Interviewer: The target is a DUF4919 domain-containing protein from Cytophagales bacterium WSM2-2, and the site is a patch of helices and loops. The binder is an antibody Fv.

Target sequence: MNINELSDNELNIFQQVISLCGTMEEKSKQLKDSGTFDKYREIHNQYLRLINTTEDKEEFNEALKRLIFLNWYHMMEPSCFTGLWELDGDTIHESYLHLNDYLKTNKADGELKWMVSYYSHNDWTILLYSEKEMPELTAFVKSVDRTKSHLPDKDVLAKTMIDRGQMGKYFASM

Starting binder: VH: QVQLQQSGAELMKPGASVKISCKATGYTIKPALSAWVKQRPGHGLEWIGEIYPHFGYINYNEKFKGKATFTADTSSNTAYMQLSSLTSEDSAVYYCARFGGPAYATFYWGQGTTLTVSS VL: DIQMTQTTSSLSASLGDRVTISCRASQDISKYLNWYQQKPDGTVKLLIYYTSSLYSGVPSRFSGSGSGTDYSLTISNLEQEDIATYFCQQYYTYPATFGGGTKLEIK

How do they meet?

Designer: All structures and outcomes here are computed, with no experiment behind them. Numbering is sequential along each chain; binder residues carry VH or VL, and unlabelled residues are the target's. CDR-H1 lies against Tyr170, Ser173 and Met174, CDR-H2 covers Phe81, and CDR-H3 reaches Met76, Glu77 and Trp124. VL adds contacts at Met24, Glu25, Trp85 and Trp124.

Interviewer: What does VH G101E do in CDR-H3?

Designer: It is predicted to be neutral. Glutamate keeps glycine's backbone hydrogen bond to Met76 and adds packing against Met75, Glu77 and Pro78, while VH Tyr104 loses its bond to Ser28. The starting binder remains the working design.

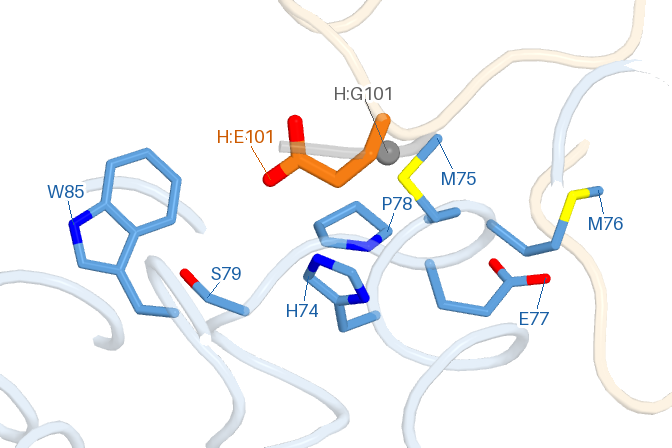
VH G101E, with the old side chain gray, the new orange, and target residues including Met76 and Glu77 blue. Throughout, dashed lines are the polar contacts of just the one model drawn; some don't hold up in repeat predictions, and the text doesn't count them.

Interviewer: And VH L33I + VH R98K?

Designer: The prediction is neutral again, so neither is kept. In CDR-H1, isoleucine touches Pro78 and Phe81 as leucine does. In CDR-H3, lysine preserves the positive charge, the salt bridge with Glu77 and the hydrogen bond to Met76's backbone.

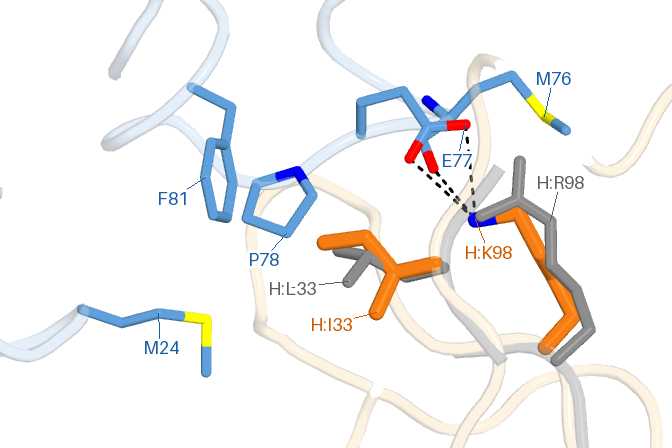
VH L33I + VH R98K beside the target's Met76, Glu77, Pro78 and Phe81.

Interviewer: What about VH P31H + VH Y52H?

Designer: That pair is predicted to be beneficial and enters the working design. VH His31 keeps proline's packing against Tyr170 and Met174, and adds hydrogen bonds to Ser173 and Tyr170's backbone, which proline's side chain cannot make. VH His52, in CDR-H2, still meets Phe81. The new bonds are a plausible cause, though neither mutation is tested alone.

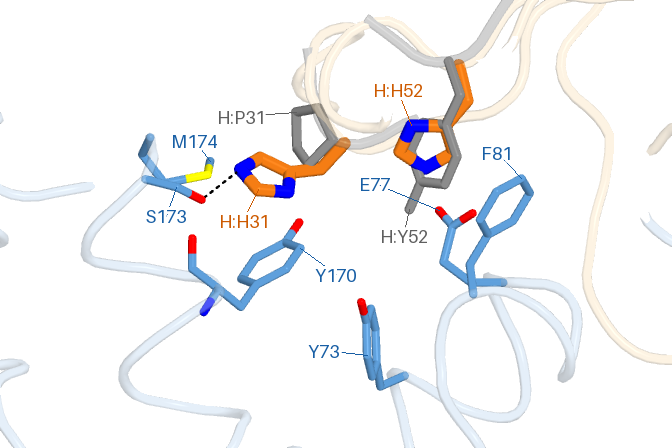
VH P31H + VH Y52H with the target's Phe81, Tyr170, Ser173 and Met174.

Interviewer: How does VH A32G + VH H52Y fare?

Designer: It too is predicted to be beneficial, and both carry forward. VH Gly32, like alanine, only grazes Glu77. The restored VH Tyr52 keeps the Phe81 contact and now also packs against Glu77 and hydrogen bonds to it. The starting tyrosine lacks that bond, so the altered CDR-H1 may let it settle differently.

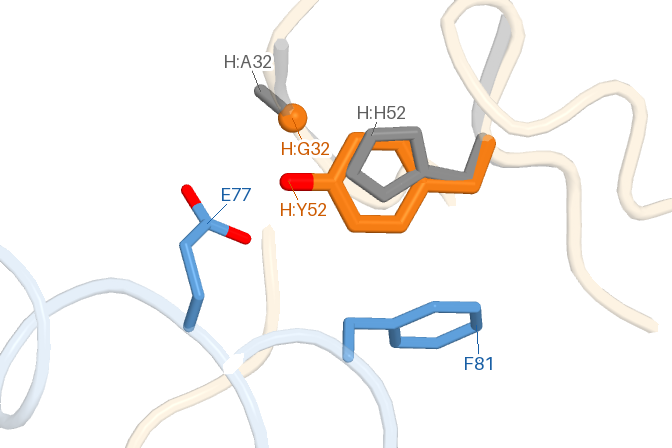
VH A32G + VH H52Y near the target's Glu77 and Phe81.

Interviewer: Next is VH L33F + VL Y55Q.

Designer: This is predicted to be strongly deleterious and is dropped. VH Phe33 adds Met24 to leucine's contacts, and VL Gln55 in CDR-L2 still meets Trp124. However, VH Tyr52 loses both its Glu77 bond and its Phe81 packing, perhaps crowded by the larger ring.

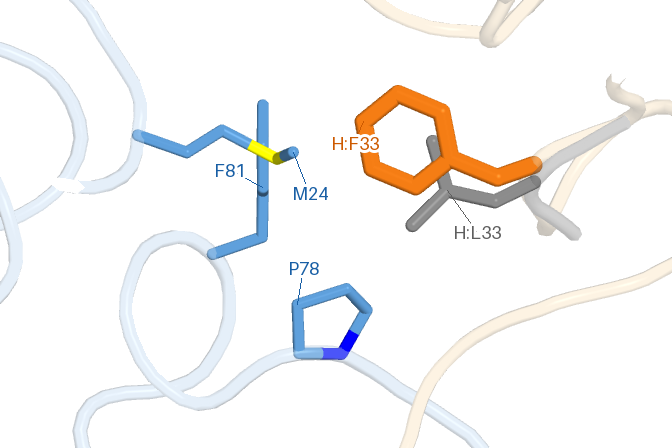
VH L33F with the target's Met24, Pro78 and Phe81.

Interviewer: What happens with VL Y32I + VL T93K?

Designer: They are predicted to be neutral, leaving the working design unchanged. VL Ile32 in CDR-L1 gives up tyrosine's contact with Trp85, and VL Lys93 in CDR-L3 only brushes Glu25, where threonine packs. Those contacts seem to contribute little.

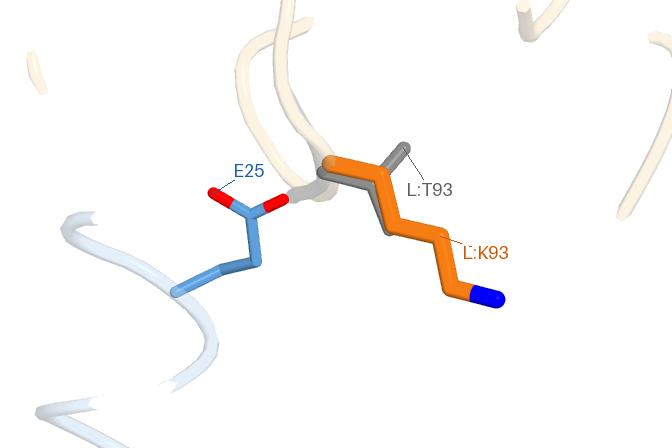
VL T93K beside the target's Glu25.

Interviewer: And VH H31N + VH G100I + VL Y32E?

Designer: The combination is predicted to be deleterious and is set aside. The smaller VH Asn31 keeps the Ser173 bond but loses Met174. VH Ile100 packs against Met76 and Trp124, where glycine offers little, while VL Glu32 loses Trp85. With gains and losses mixed, no single mutation can be blamed.

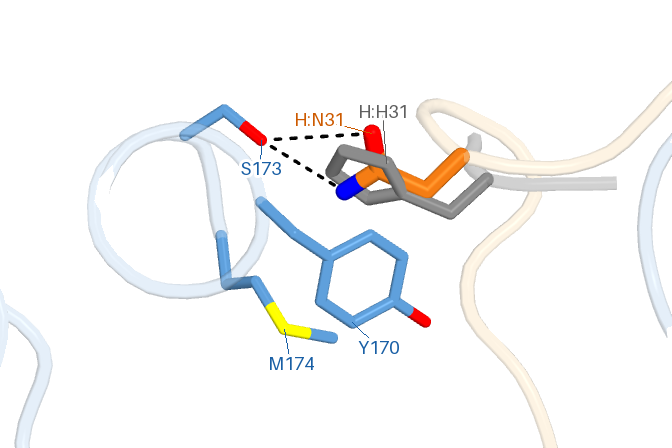
VH H31N with the target's Tyr170, Ser173 and Met174.

Interviewer: What of VH H31F + VH F107M?

Designer: The prediction is strongly deleterious, so neither stays. VH Phe31 still covers Tyr170 and Met174 but cannot make histidine's hydrogen bond to Ser173. In CDR-H3, VH Met107 still meets Trp124, with a flexible chain replacing an aromatic ring. Either change could be costly.

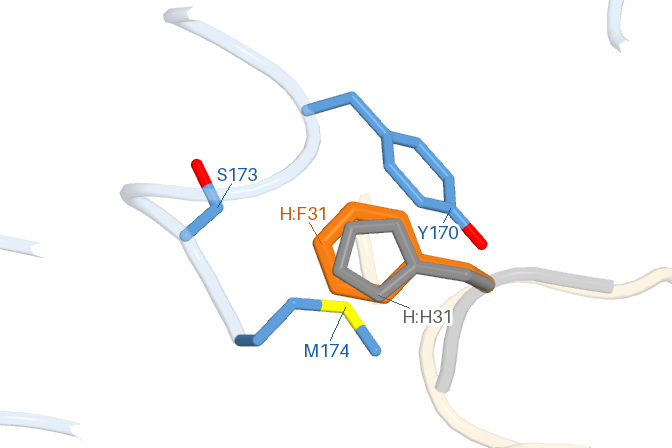
VH H31F against the target's Tyr170, Ser173 and Met174.

Interviewer: This round has VH Y52E + VH G101H.

Designer: It is predicted to be strongly deleterious and is discarded. VH Glu52 replaces a hydrogen bond to Glu77 with a nearby like charge, which probably repels. VH His101 leans on His74 and Trp85 and loses the backbone bond to Met76.

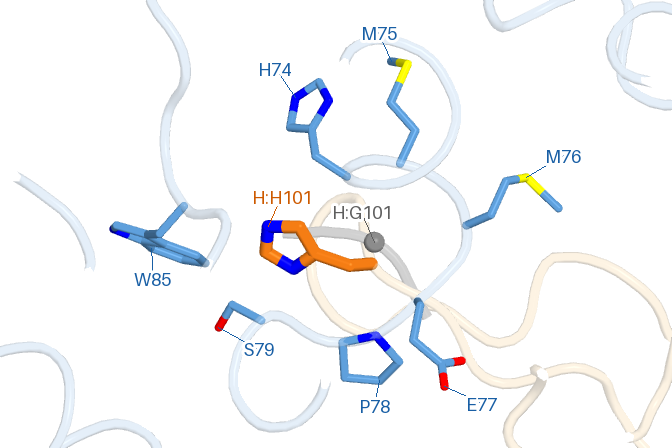
VH G101H among the target's His74, Met76 and Trp85.

Interviewer: How about VH K30N + VH R98Y?

Designer: Neutral is the prediction, and the working design stands. VH Asn30 keeps lysine's bond to Ser173's backbone, but VH Tyr98 loses arginine's links to Met76 and Glu77. The binder shifts, and VH His54 gains contacts with Phe14 and Lys169 and a bond to Ser173, which may compensate.

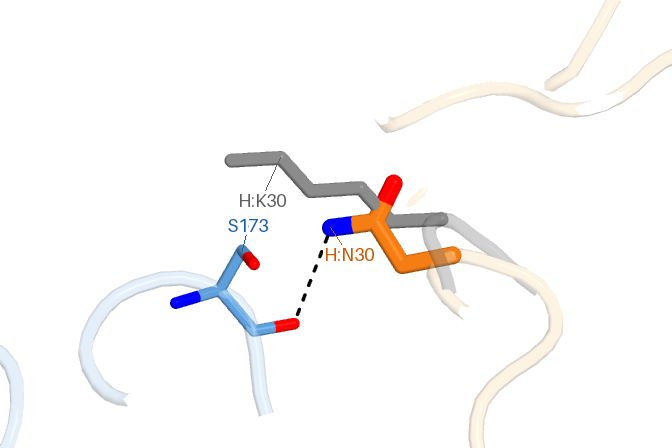
VH K30N near the target's Ser173, with the old binder overlaid on the new pose.

Interviewer: And VH N59S + VH G101M + VH Y104F?

Designer: These are predicted to be neutral and are not adopted. VH Ser59 in CDR-H2 loses only a faint touch on Thr23, and VH Phe104 retains tyrosine's packing against Met24 and Pro78. VH Met101 keeps the backbone bond and adds packing from Met75 through Pro78. As with glutamate there, extra contact brings no evident gain.

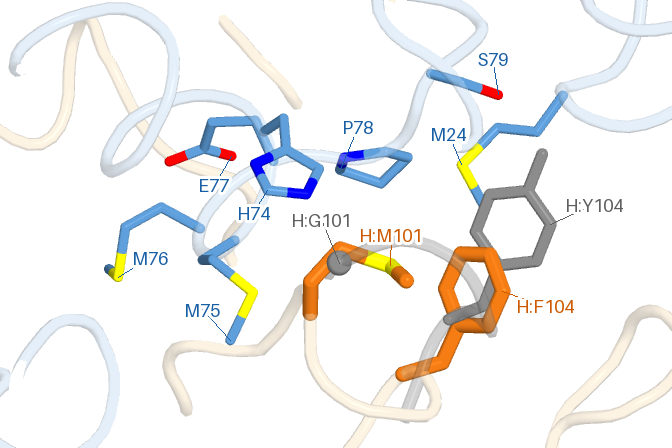
VH G101M + VH Y104F with the target's Met24, Met75, Met76 and Pro78.

Interviewer: What does VH R98M + VH G100W give?

Designer: A strongly deleterious prediction, so both are dropped. Uncharged VH Met98 loses the Glu77 salt bridge and the Met76 bond. VH Trp100 reaches Met76 and Asn122, but VH Phe107 loses Trp124 and VH Tyr108 loses its bond to Asn122. Since losing the arginine is tolerated in another round, tryptophan's bulk may be part of the cost.

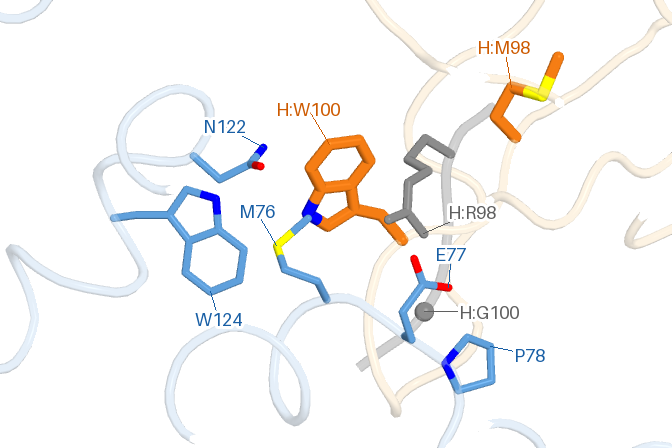
VH R98M + VH G100W beside the target's Met76, Glu77, Asn122 and Trp124.

Interviewer: Next comes VH G100H + VL T93A.

Designer: That is predicted to be deleterious and is not kept. VH His100 gains packing against Met76 and a bond to its backbone, while VL Ala93 hardly reaches Glu25. Elsewhere VH Leu33 trades Pro78 and Phe81 for Met24, so the local gain may disturb other packing.

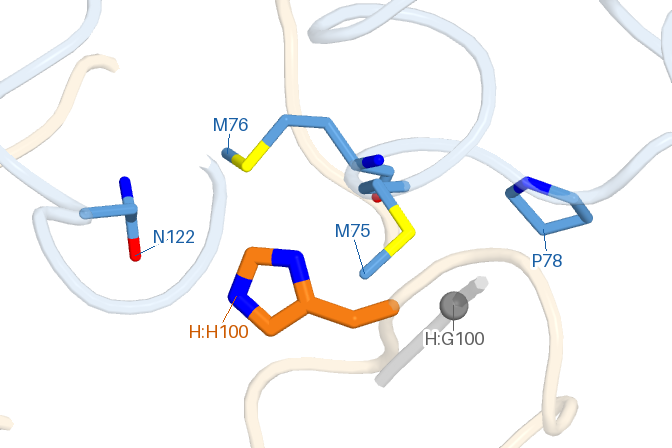
VH G100H near the target's Met75, Met76, Pro78 and Asn122.

Interviewer: And VH F55L + VH F107L + VL T93Y?

Designer: Together they are predicted to be strongly deleterious, and none stays. VH Leu55 in CDR-H2 still meets Ile18 and Phe81, but VH Leu107 nearly loses Trp124, and VL Tyr93 only skims Glu25. VH Tyr52 also loses its Glu77 bond. Shrinking two aromatic side chains plausibly loosens the fit.

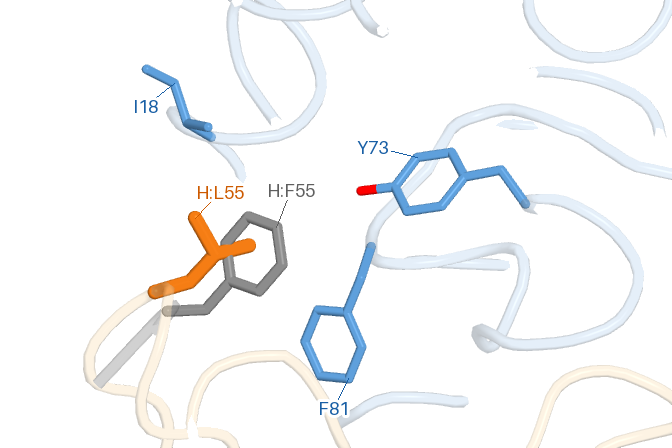
VH F55L with the target's Ile18, Tyr73 and Phe81.

Interviewer: What about VH H31R + VH P102I + VL T93S?

Designer: This set is predicted to be beneficial and joins the working design. VH Arg31 keeps histidine's contacts, and its longer side chain adds a hydrogen bond to Tyr73. In CDR-H3, VH Ile102 packs against Met75, which proline only grazes. VL Ser93 exchanges packing against Glu25 for a hydrogen bond. Any of these could contribute.

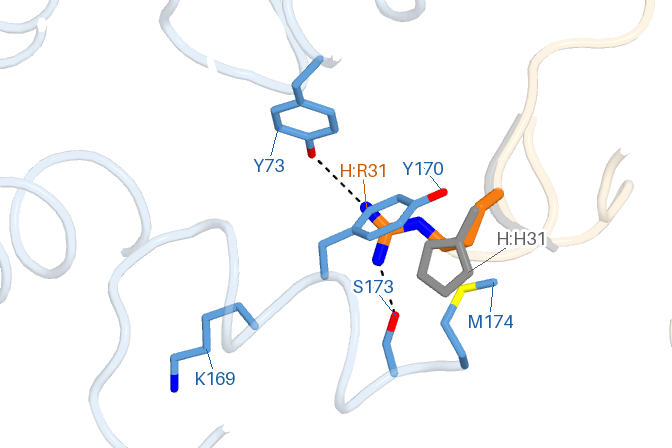
VH H31R among the target's Tyr73, Tyr170, Ser173 and Met174.

Interviewer: How does VH G100I fare alone?

Designer: It is predicted to be beneficial and is carried forward. Where glycine merely brushes Met76 and Pro78, isoleucine lays a branched hydrophobic side chain against Met76 and Trp124. VH Ile102 also gains a backbone bond to Met75, though some packing at Met24 and Phe81 goes. The earlier setback involving this mutation may therefore reflect its companions or the different background.

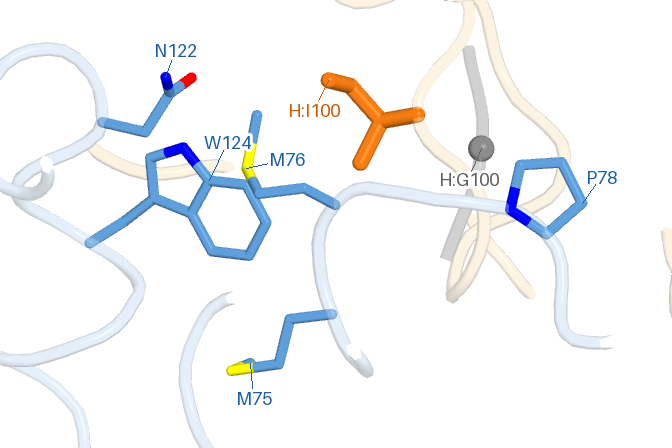
VH G100I beside the target's Met75, Met76 and Trp124.

Interviewer: And VH Y52K + VL S93V?

Designer: The pair is predicted to be strongly deleterious and is rejected. VH Lys52 replaces tyrosine's Glu77 bond with a salt bridge and still touches Phe81. VL Val93 has little contact with Glu25, as does serine by this stage. VH Phe99 loses Pro78 and VH Ile100 loses Trp124, which may matter, but the mutated residues' own contacts do not explain so large a drop.

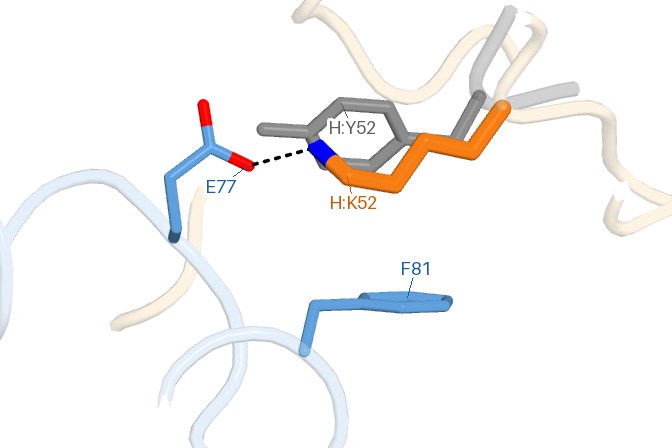
VH Y52K with the target's Glu77 and Phe81.

Interviewer: Which design is best overall?

Designer: The one carrying VH P31R + VH A32G + VH G100I + VH P102I + VL T93S. It is predicted to be far better than the start, with a confidently modelled interface.

Its sequence: VH: QVQLQQSGAELMKPGASVKISCKATGYTIKRGLSAWVKQRPGHGLEWIGEIYPHFGYINYNEKFKGKATFTADTSSNTAYMQLSSLTSEDSAVYYCARFIGIAYATFYWGQGTTLTVSS VL: DIQMTQTTSSLSASLGDRVTISCRASQDISKYLNWYQQKPDGTVKLLIYYTSSLYSGVPSRFSGSGSGTDYSLTISNLEQEDIATYFCQQYYSYPATFGGGTKLEIK

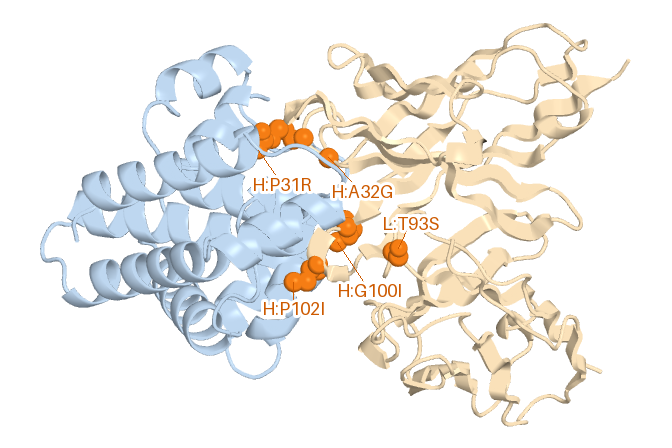
The whole final complex, with the target pale blue, the binder pale orange and side chains that differ from the start as orange spheres.

Interviewer: So what does this target want from a binder?

Designer: The predictions favor an interface carried by VH. At VH position 31, they favor a side chain that both packs against Tyr170 and Met174 and donates hydrogen bonds, as histidine and arginine do. At VH position 52, they favor tyrosine, in the company of VH Gly32, with its ring against Phe81 and a bond to Glu77.

In CDR-H3, the clearest evidence supports VH Ile100 against Met76 and Trp124. VH Ile102 covers Met75, and glycine suffices at VH position 101 for the backbone bond to Met76. The best design also retains VH Arg98 opposite Glu77, VH Phe55 against Ile18 and Phe81, and VH Phe107 against Trp124. VL positions 32 and 93 appear less important.

The predictions argue against either charge at VH position 52, phenylalanine at VH positions 31 and 33, tryptophan or histidine at VH position 100, histidine at VH position 101, and removing the rings at VH positions 55 and 107. Each of those cautions comes from combined mutations, so the individual costs remain uncertain. Overall, they favor added packing that leaves the hydrogen bonds to Glu77 and the Met76 backbone intact.